Client: The target is the chaperone NapD from Pseudomonadota: MSHEQTEDEGYIGCIVGAVVQLKPDTATETGQQLAACAGVEIHGEDEQSRLVITMEAATSKAALKLTEQIQNMDGVLSVTPVYQHCEENQQQDQQGGWKWR

My starting nanobody, numbered sequentially like the target, is: QVQLVESGGGLVQPGGSLRLSCAASGSTFITLIMGWYRQAPGKQRELVAHITSRGSTRYADSVKGRFTISRDNAKNTVYLQMNSLKPEDTAVYYCNEKSFKVSLGPPIKAEEYDSWGQGTQVTVSS

Here is the predicted structure of the unmutated complex.
């Protein structure tokens, strides 16, 4: 177990859904690197080397840093956030605890 | 449409234990959070426990150390192990799932879903 305590009592952090465009010729390799990133889960891939991922981070700032980290990976062309849920921020809860459309 | 089916509620003595189950069916949506809320008569529905798809958990202060949420990804089922039950735990317990689906078409867009079960009664009484 890591020495970092999970003391997020009453808070799960931020979960961000994103679409990642990979370079096709290295997509398998880059996808494996993405899956190894802490807080990242891959949910699907299309025939154009686009991945649907989720990023789980302790804060929205940490989620932004993770997004930038992924954008800077070799073989990643772009990261497009499409969904966000953060339980820490009251402003994101003002519509009933979720930002649903 | 995701459908959530709760089971495991019932009547139990103080100090006893119950295990609630919630099975989700009918969807390939990306599940973000599953969990349990409860509502006692005359009170607002309150969070009991959440678990993310990666296993991160959140508990209400009143249940920490007594309740444990867990998940079986193969069965798409979330569990709530409730130990050391107290009369104040008496409530209807509701399963909840927050999920989304991504369309890659043009345009790229997400559709969000917030699904609730019908509830299972837990009564802690002598």
């Amino acid at each position: 177990m890591s020495h970092e305590q999970t003391e997020d009592e009453g808070y799960i952090g931020c979960i961000v859904g994103a679409v990642v465009q990979l370079k096709p010729d290295t997509a398998t390799e880059t996808g494996q690197q993405l899956a190894a990133c802490a807080g990242v889960e891959i949910h699907g891939e299309d025939e154009q080397s686009r991945l649907v991922i989720t990023m789980e981070a302790a804060t929205s700032k940490a989620a932004l840093k993770l997004t930038e980290q992924i954008q800077n990976m070799d073989g990643v062309l772009s990261v497009t956030p499409v969904y966000q849920h953060c339980e820490e921020n009251q402003q994101q809860d003002q519509q009933g605890g979720w930002k649903w459309r | 449409q995701v459908q959530l089916v709760e089971s495991g509620g019932g009547l139990v003595q103080p100090g006893g234990s119950l295990r609630l189950s919630c099975a989700a069916s009918g969807s390939t949506f990306i599940t973000l959070i599953m969990g349990w809320y409860r509502q006692a008569p005359g009170k607002q529905r309150e969070l009991v426990a959440h678990i993310t798809s990666r296993g991160s958990t959140r508990y209400a202060d009143s249940v920490k150390g007594r309740f444990t949420i867990s998940r079986d990804n193969a069965k798409n089922t979330v569990y709530l192990q409730m130990n050391s039950l107290k009369p104040e735990d008496t409530a209807v317990y509701y399963c909840n799932e927050k999920s989304f689906k991504v369309s890659l078409g043009p345009p790229i867009k997400a559709e969000e879903y917030d699904s609730w079960g019908q509830g299972t009664q837990v009564t802690v009484s002598s």

Consultant: Every structure and binding effect here comes from computational prediction, not measurement.

Client: Binder Ile30 touches target His43, while Arg54 meets target Gly39 and Glu56 and hydrogen-bonds to Val40's backbone. Would Ile30Leu with Arg54Gln disrupt binding?

Consultant: No, predicted binding looks undisturbed, and the start remains the current lead. Leu30 adds target Val52, and Gln54 bonds to target Gly39's backbone. Binder Arg58 loses its salt bridge, so gains and losses may cancel.

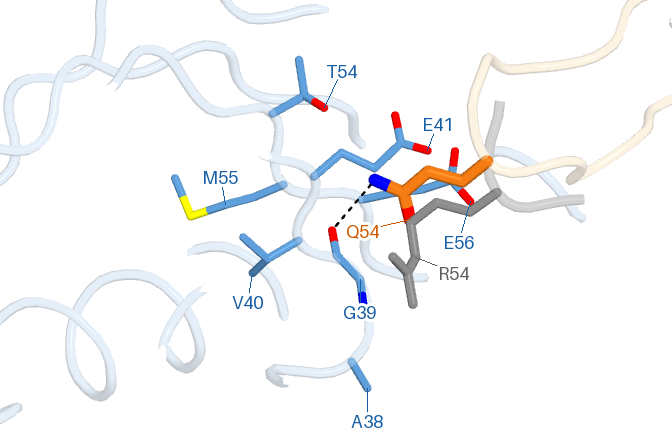
Arg54Gln near target Gly39, Val40 and Glu56, with the old side chain gray, the new orange and target residues blue. In every panel, a dashed line is a polar contact in that particular model; the description keeps to bonds found in a majority of the models.

Client: Binder Thr52 touches target Ile12 and hydrogen-bonds to Glu56, which binder Arg54 also contacts. What do Thr52Ser and Arg54Leu do to affinity?

Consultant: They raise predicted affinity, making this candidate the current lead. Ser52 keeps the hydrogen bond, and Leu54 lies against target Gly39, Glu41 and Glu56. Nonpolar packing may suit that patch, though either mutation could be responsible.

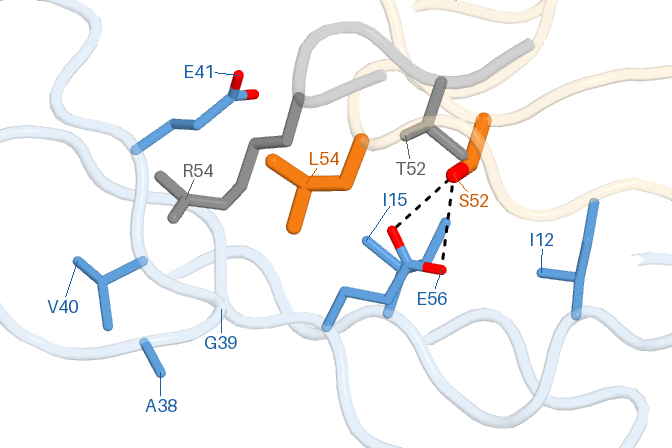
Arg54Leu and Thr52Ser near target Ile12, Glu41 and Glu56.

Client: Binder Arg58 forms a salt bridge with target Glu87; Asp114 has no steady contact. Suppose I introduce Arg58His and Asp114Met: what happens?

Consultant: Predicted binding stays put, so neither is kept. His58 hydrogen-bonds to target Glu87 and touches Gly10 and Tyr11, perhaps compensating for the bridge.

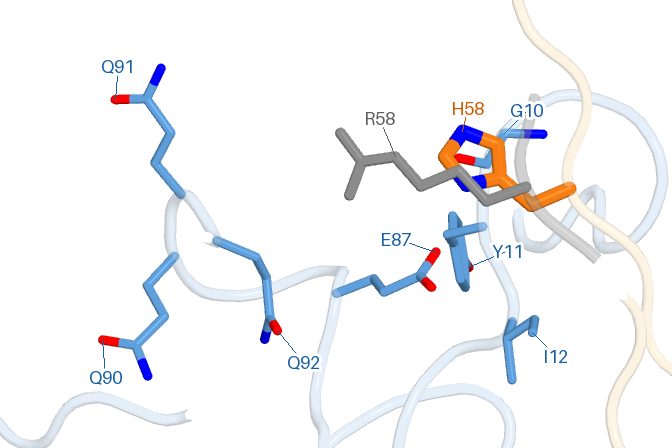
Arg58His near target Gly10, Tyr11 and Glu87.

Client: Binder Gly55 has no regular partner, and Ala110 rests on target Val82. With Gly55Ala and Ala110Tyr, is binding tightened or loosened?

Consultant: Loosened, by the look of the prediction. Tyr110 adds target Tyr83, while binder His50 leaves target Ile12. These contacts don't clearly explain the drop.

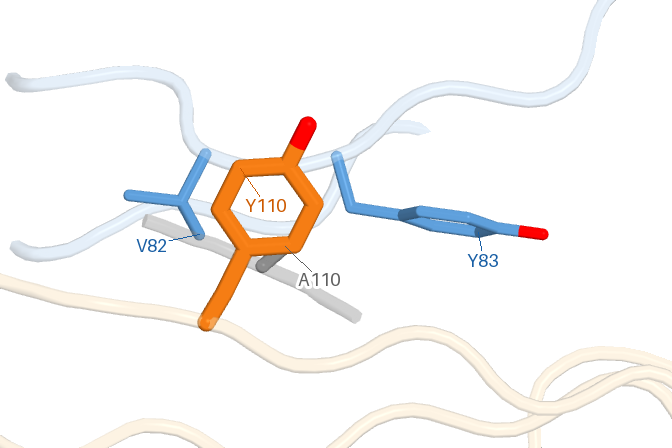
Ala110Tyr beside target Val82 and Tyr83.

Client: Binder Lys98 currently lacks a steady contact, while Ala110 meets target Val82. Would a Lys98Trp, Ala110Leu candidate bind better or worse than the current lead?

Consultant: Far worse, the model predicts, with no reliable placement on the target. The added bulk may not fit, but I can't separate the two mutations.

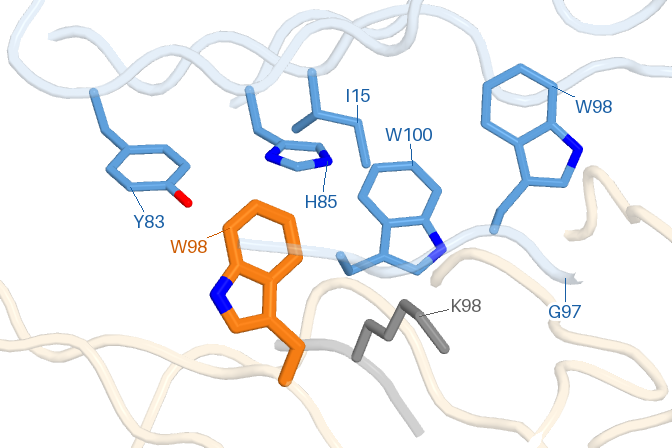
Lys98Trp near target Tyr83, His85 and Trp98.

Client: Binder Ile51 grazes target Ile12; Leu104 touches target Val19 and Asp46 and makes a backbone hydrogen bond to Arg50. Would Ile51Pro with Leu104Phe make a stronger or weaker binder?

Consultant: Weaker, as modelled. Phe104 contacts target Val19, Asp46, Arg50 and Val52, but the backbone bond disappears as the binder shifts. Pro51 has no steady contact and might distort its strand.

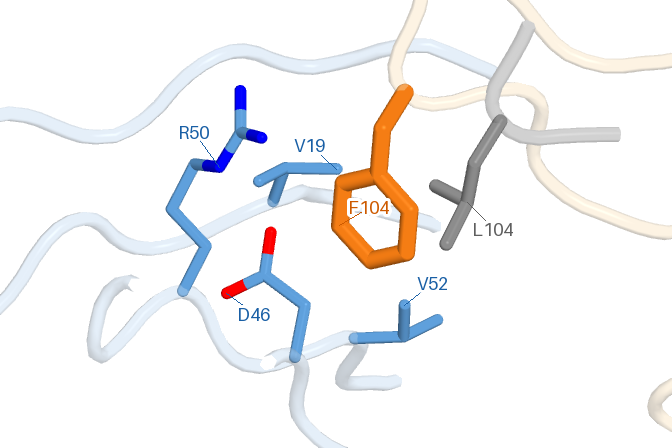
Leu104Phe among target Val19, Asp46, Arg50 and Val52.

Client: Binder Ile33 contacts target Ile12, Ile15 and His85; Leu54 contacts target Gly39, Glu41 and Glu56. Would Ile33Leu with Leu54Phe disrupt binding?

Consultant: No, they enhance predicted binding, and both join the current lead. The binder shifts, putting Leu33 against target Trp98 and Trp100, and Phe54 against target Gly13, Cys14 and Ile15. Burying these largely nonpolar surfaces may explain the pair's gain.

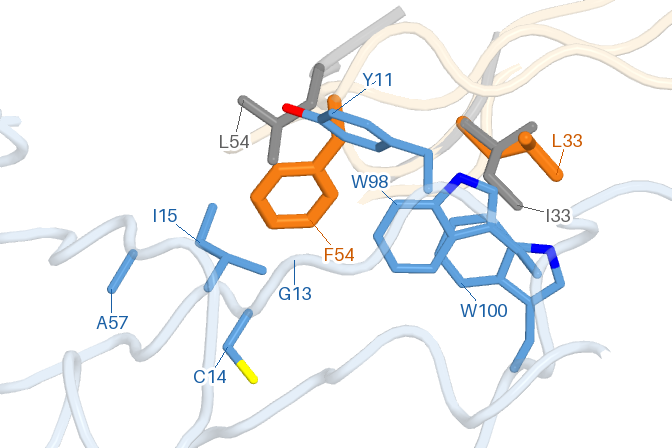
Leu54Phe and Ile33Leu near target Cys14, Ile15, Trp98 and Trp100, with the old binder overlaid on the new pose.

Client: Binder Ile108 touches target Val19, and Glu112 hydrogen-bonds to target Tyr83. What do Ile108Asp and Glu112Asp do to affinity?

Consultant: They sharply reduce predicted affinity. The binder sits differently, with Asp108 just brushing target His43 and Asp112 disengaged. A carboxylate is probably a poor partner for the target's nonpolar Val19, though shortening binder residue 112 may contribute.

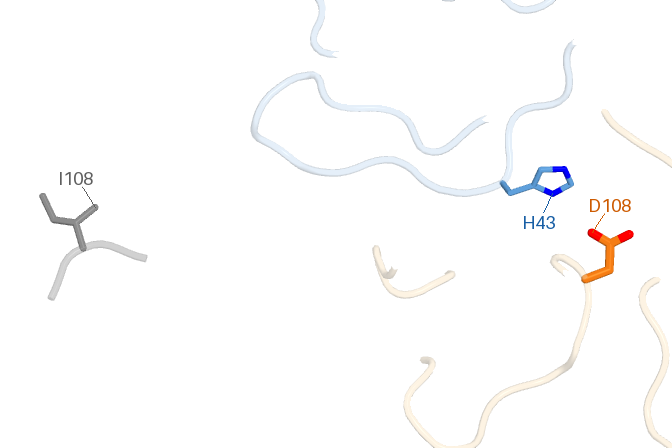
Ile108Asp near target His43, with the old binder overlaid on the new pose.

Client: Binder Leu104 now contacts target Val19, Asp46, Arg50 and Val52, and Ala110 meets target Val82 and Tyr83. What happens if I introduce Leu104His and Ala110Leu?

Consultant: Computed binding decreases steeply, and no dependable arrangement emerges. Polar histidine may suit the valines poorly, or leucine may crowd the alanine's site.

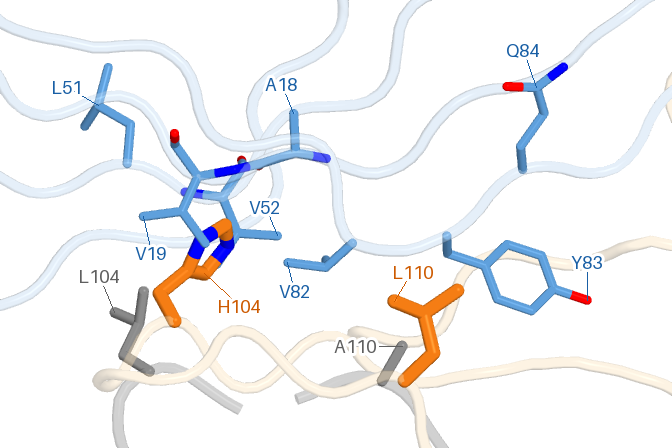
Ala110Leu and Leu104His near target Val19, Val52 and Val82, with the variant overlaid on the earlier pose.

Client: Binder Phe54 lies on target Gly13, Cys14 and Ile15. Does Phe54Lys alone tighten or loosen binding?

Consultant: It loosens it greatly in the prediction. Lys54 moves beside target Glu41 and Glu56 without forming a salt bridge. Opposite charges nearby apparently can't replace the ring's packing.

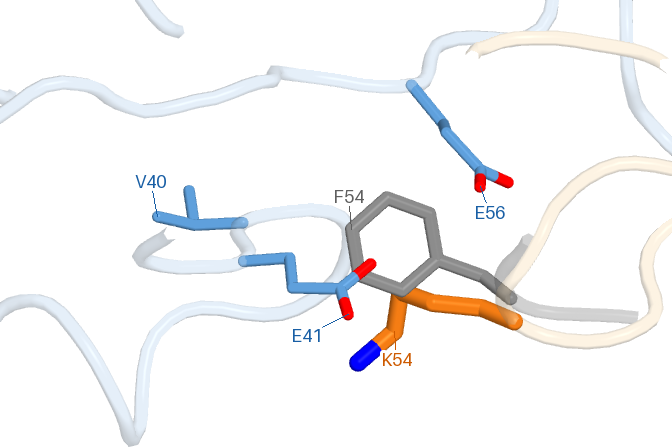
Phe54Lys near target Glu41 and Glu56, with the old binder overlaid on the new pose.

Client: Binder Ser52 only skims target Trp98, and Phe54 covers target Gly13 to Ile15. If I order Ser52Val with Phe54Leu, should it bind better or worse?

Consultant: Worse; predicted binding drops. Val52 meets target Ile15 and Glu56, and Leu54 returns to target Gly39, Glu41 and Glu56. Losing either the hydroxyl or the ring could be responsible.

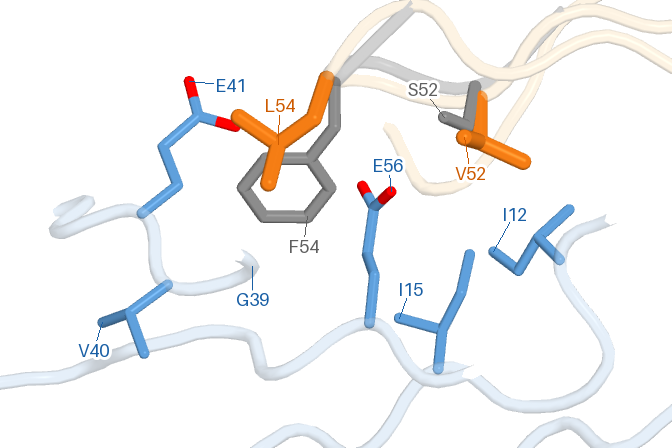
Phe54Leu and Ser52Val near target Ile15, Glu41 and Glu56, with the old binder overlaid on the new pose.

Client: Binder Glu112 leans on and hydrogen-bonds to target Tyr83. Would you call Glu112Gly stronger or weaker?

Consultant: Neither; predicted binding is comparable, and the current lead stands. Gly112 loses contact, but binder Leu33 gains target Ile12 and Ile15 as the pose adjusts. That hydrogen bond seems dispensable.

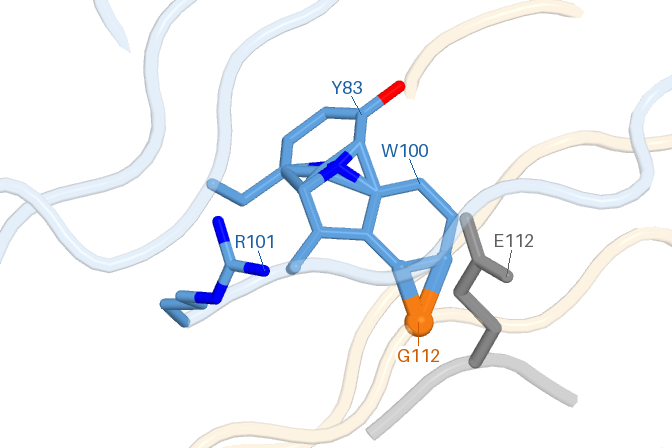
Glu112Gly near target Tyr83 and Trp100.

Client: Binder Ile30 touches target His43 and Thr54, and Ala110 touches target Val82 and Tyr83. Would Ile30Gly with Ala110Pro disrupt binding?

Consultant: Yes, predicted binding is severely disrupted. Gly30 hardly reaches target His43, and Pro110 only grazes the alanine's partners. Glycine removes a side chain and proline constrains the backbone, so both could contribute.

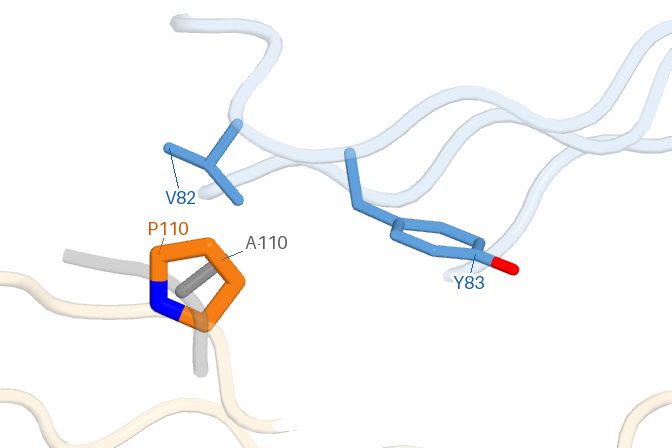
Ala110Pro beside target Val82 and Tyr83.

Client: Binder Leu33 meets target Trp98 and Trp100, and Phe54 meets target Gly13 to Ile15. What do Leu33Ile and Phe54Glu do to affinity?

Consultant: They reduce modelled affinity. Ile33 regains target Ile12, Ile15 and His85, but Glu54 lands near target Glu41. Repulsion between like charges may compound the loss of the ring.

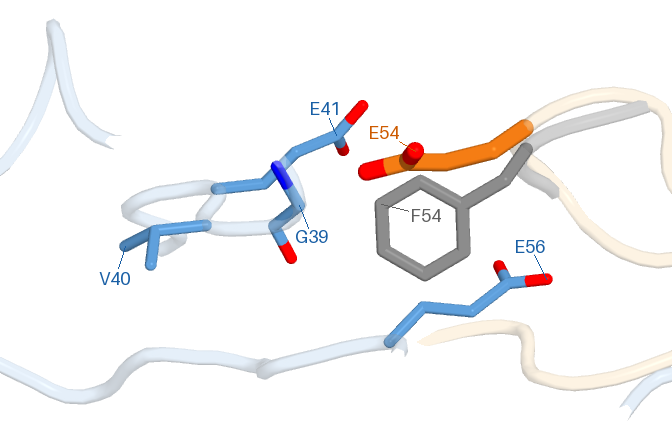
Phe54Glu near target Glu41 and Glu56, with the old binder overlaid on the new pose.

Client: Suppose I introduce Phe54Gly, removing the side chain that covers target Gly13 to Ile15. What happens?

Consultant: Predicted binding decreases. Gly54 makes a backbone hydrogen bond to target Glu56, apparently too little to replace the ring's surface.

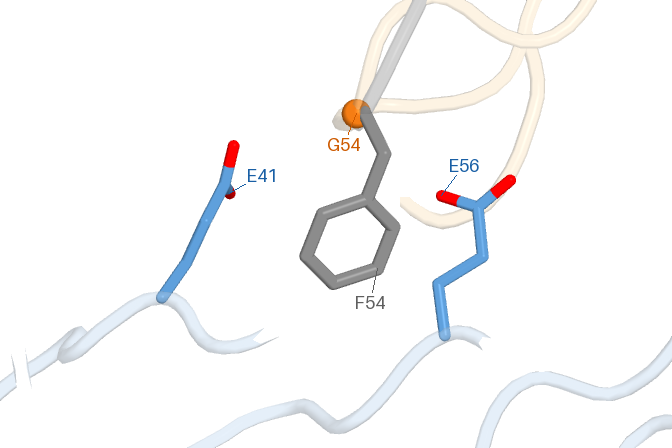
Phe54Gly near target Glu41 and Glu56, with the old binder overlaid on the new pose.

Client: Binder Tyr59 has no lasting target contact. With Tyr59Ala, is binding tightened or loosened?

Consultant: Seemingly neither, in the prediction, so tyrosine stays. The binder shifts, but Ala59 also lacks contacts, suggesting this side chain adds little to the interface.

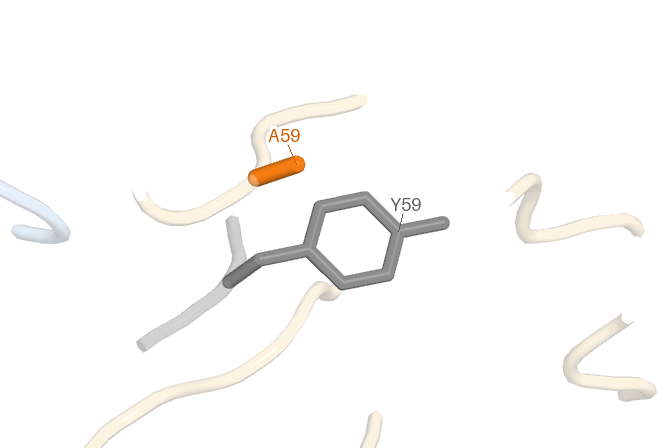
Tyr59Ala, with no target residue close enough to draw.

Client: Binder Leu32 rests against target Tyr83 and Trp100. Would Leu32Val bind better or worse than the current lead?

Consultant: Far better, as predicted, and it becomes the current lead. Val32 contacts target Ile15 and Tyr83. Binder His50 and Ser56 regain target Ile12, and binder Thr57 pairs backbones with target Tyr11. The shorter side chain probably lets CDR2 settle against the target.

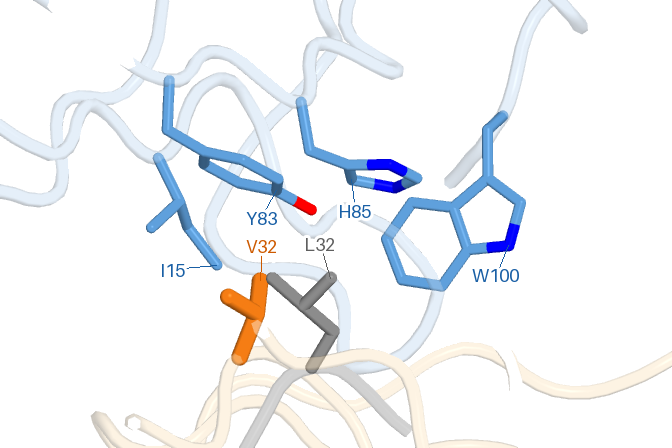
Leu32Val near target Ile15, Tyr83 and Trp100.

Client: Binder Phe100 covers target Gly17, Thr54 and Tyr83. Would Phe100Glu give a stronger or weaker binder?

Consultant: Much weaker, by prediction. Glu100 keeps target Tyr83 and hydrogen-bonds to His85, but leaves Gly17 and Thr54. A flat ring likely fills the space over that glycine better than a charged group can.

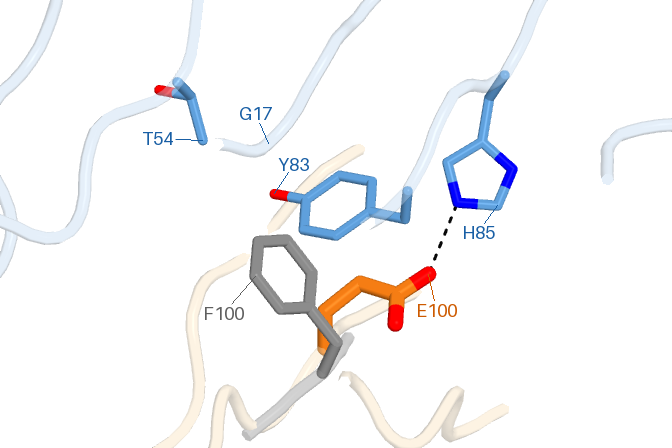
Phe100Glu among target Gly17, Thr54, Tyr83 and His85.

Client: Which candidate is best overall?

Consultant: The one carrying Leu32Val, Ile33Leu, Thr52Ser and Arg54Phe, with a confidently modelled interface and far better predicted binding than the start: QVQLVESGGGLVQPGGSLRLSCAASGSTFITVLMGWYRQAPGKQRELVAHISSFGSTRYADSVKGRFTISRDNAKNTVYLQMNSLKPEDTAVYYCNEKSFKVSLGPPIKAEEYDSWGQGTQVTVSS

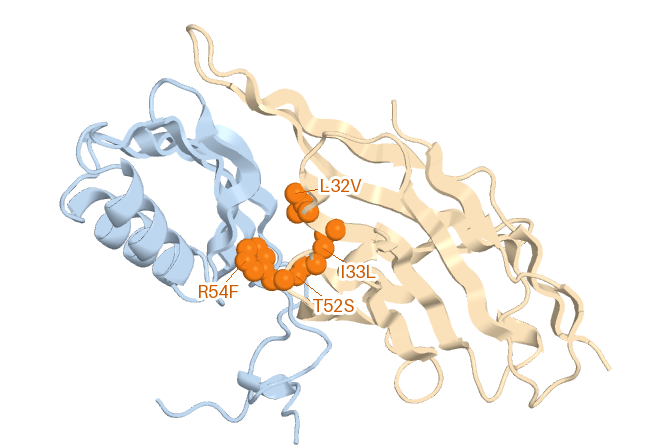
The final complex, with the target pale blue, the binder pale orange and side chains changed from the start as orange spheres.

Client: What does this target want from a binder?

Consultant: The predictions favor well-fitted nonpolar side chains against its strands. Single mutations give the clearest evidence, supporting compact valine at binder position 32 and phenylalanine at 54 and 100. In the final model, Phe54 spans target Gly39 to Glu41 and Thr54 to Glu56, while Phe100 covers target Gly17, Thr54 and Tyr83.

Paired mutations suggest, less firmly, keeping binder Ile30 on target His43, Leu104 and Ile108 on target Val19, and small Ala110 on target Val82. Polar contacts complete the interface: binder Ser52 and Ser56 bond to target Glu56, and binder His50 and Arg58 to target Glu87. Binder positions 59 and 112 tolerated trimming, at least before Leu32Val.

The predictions argue against lysine, glutamate or glycine at binder position 54 and glutamate at 100. More tentatively, they disfavor histidine or phenylalanine at 104, aspartate at 108, and bulky residues or proline at 110.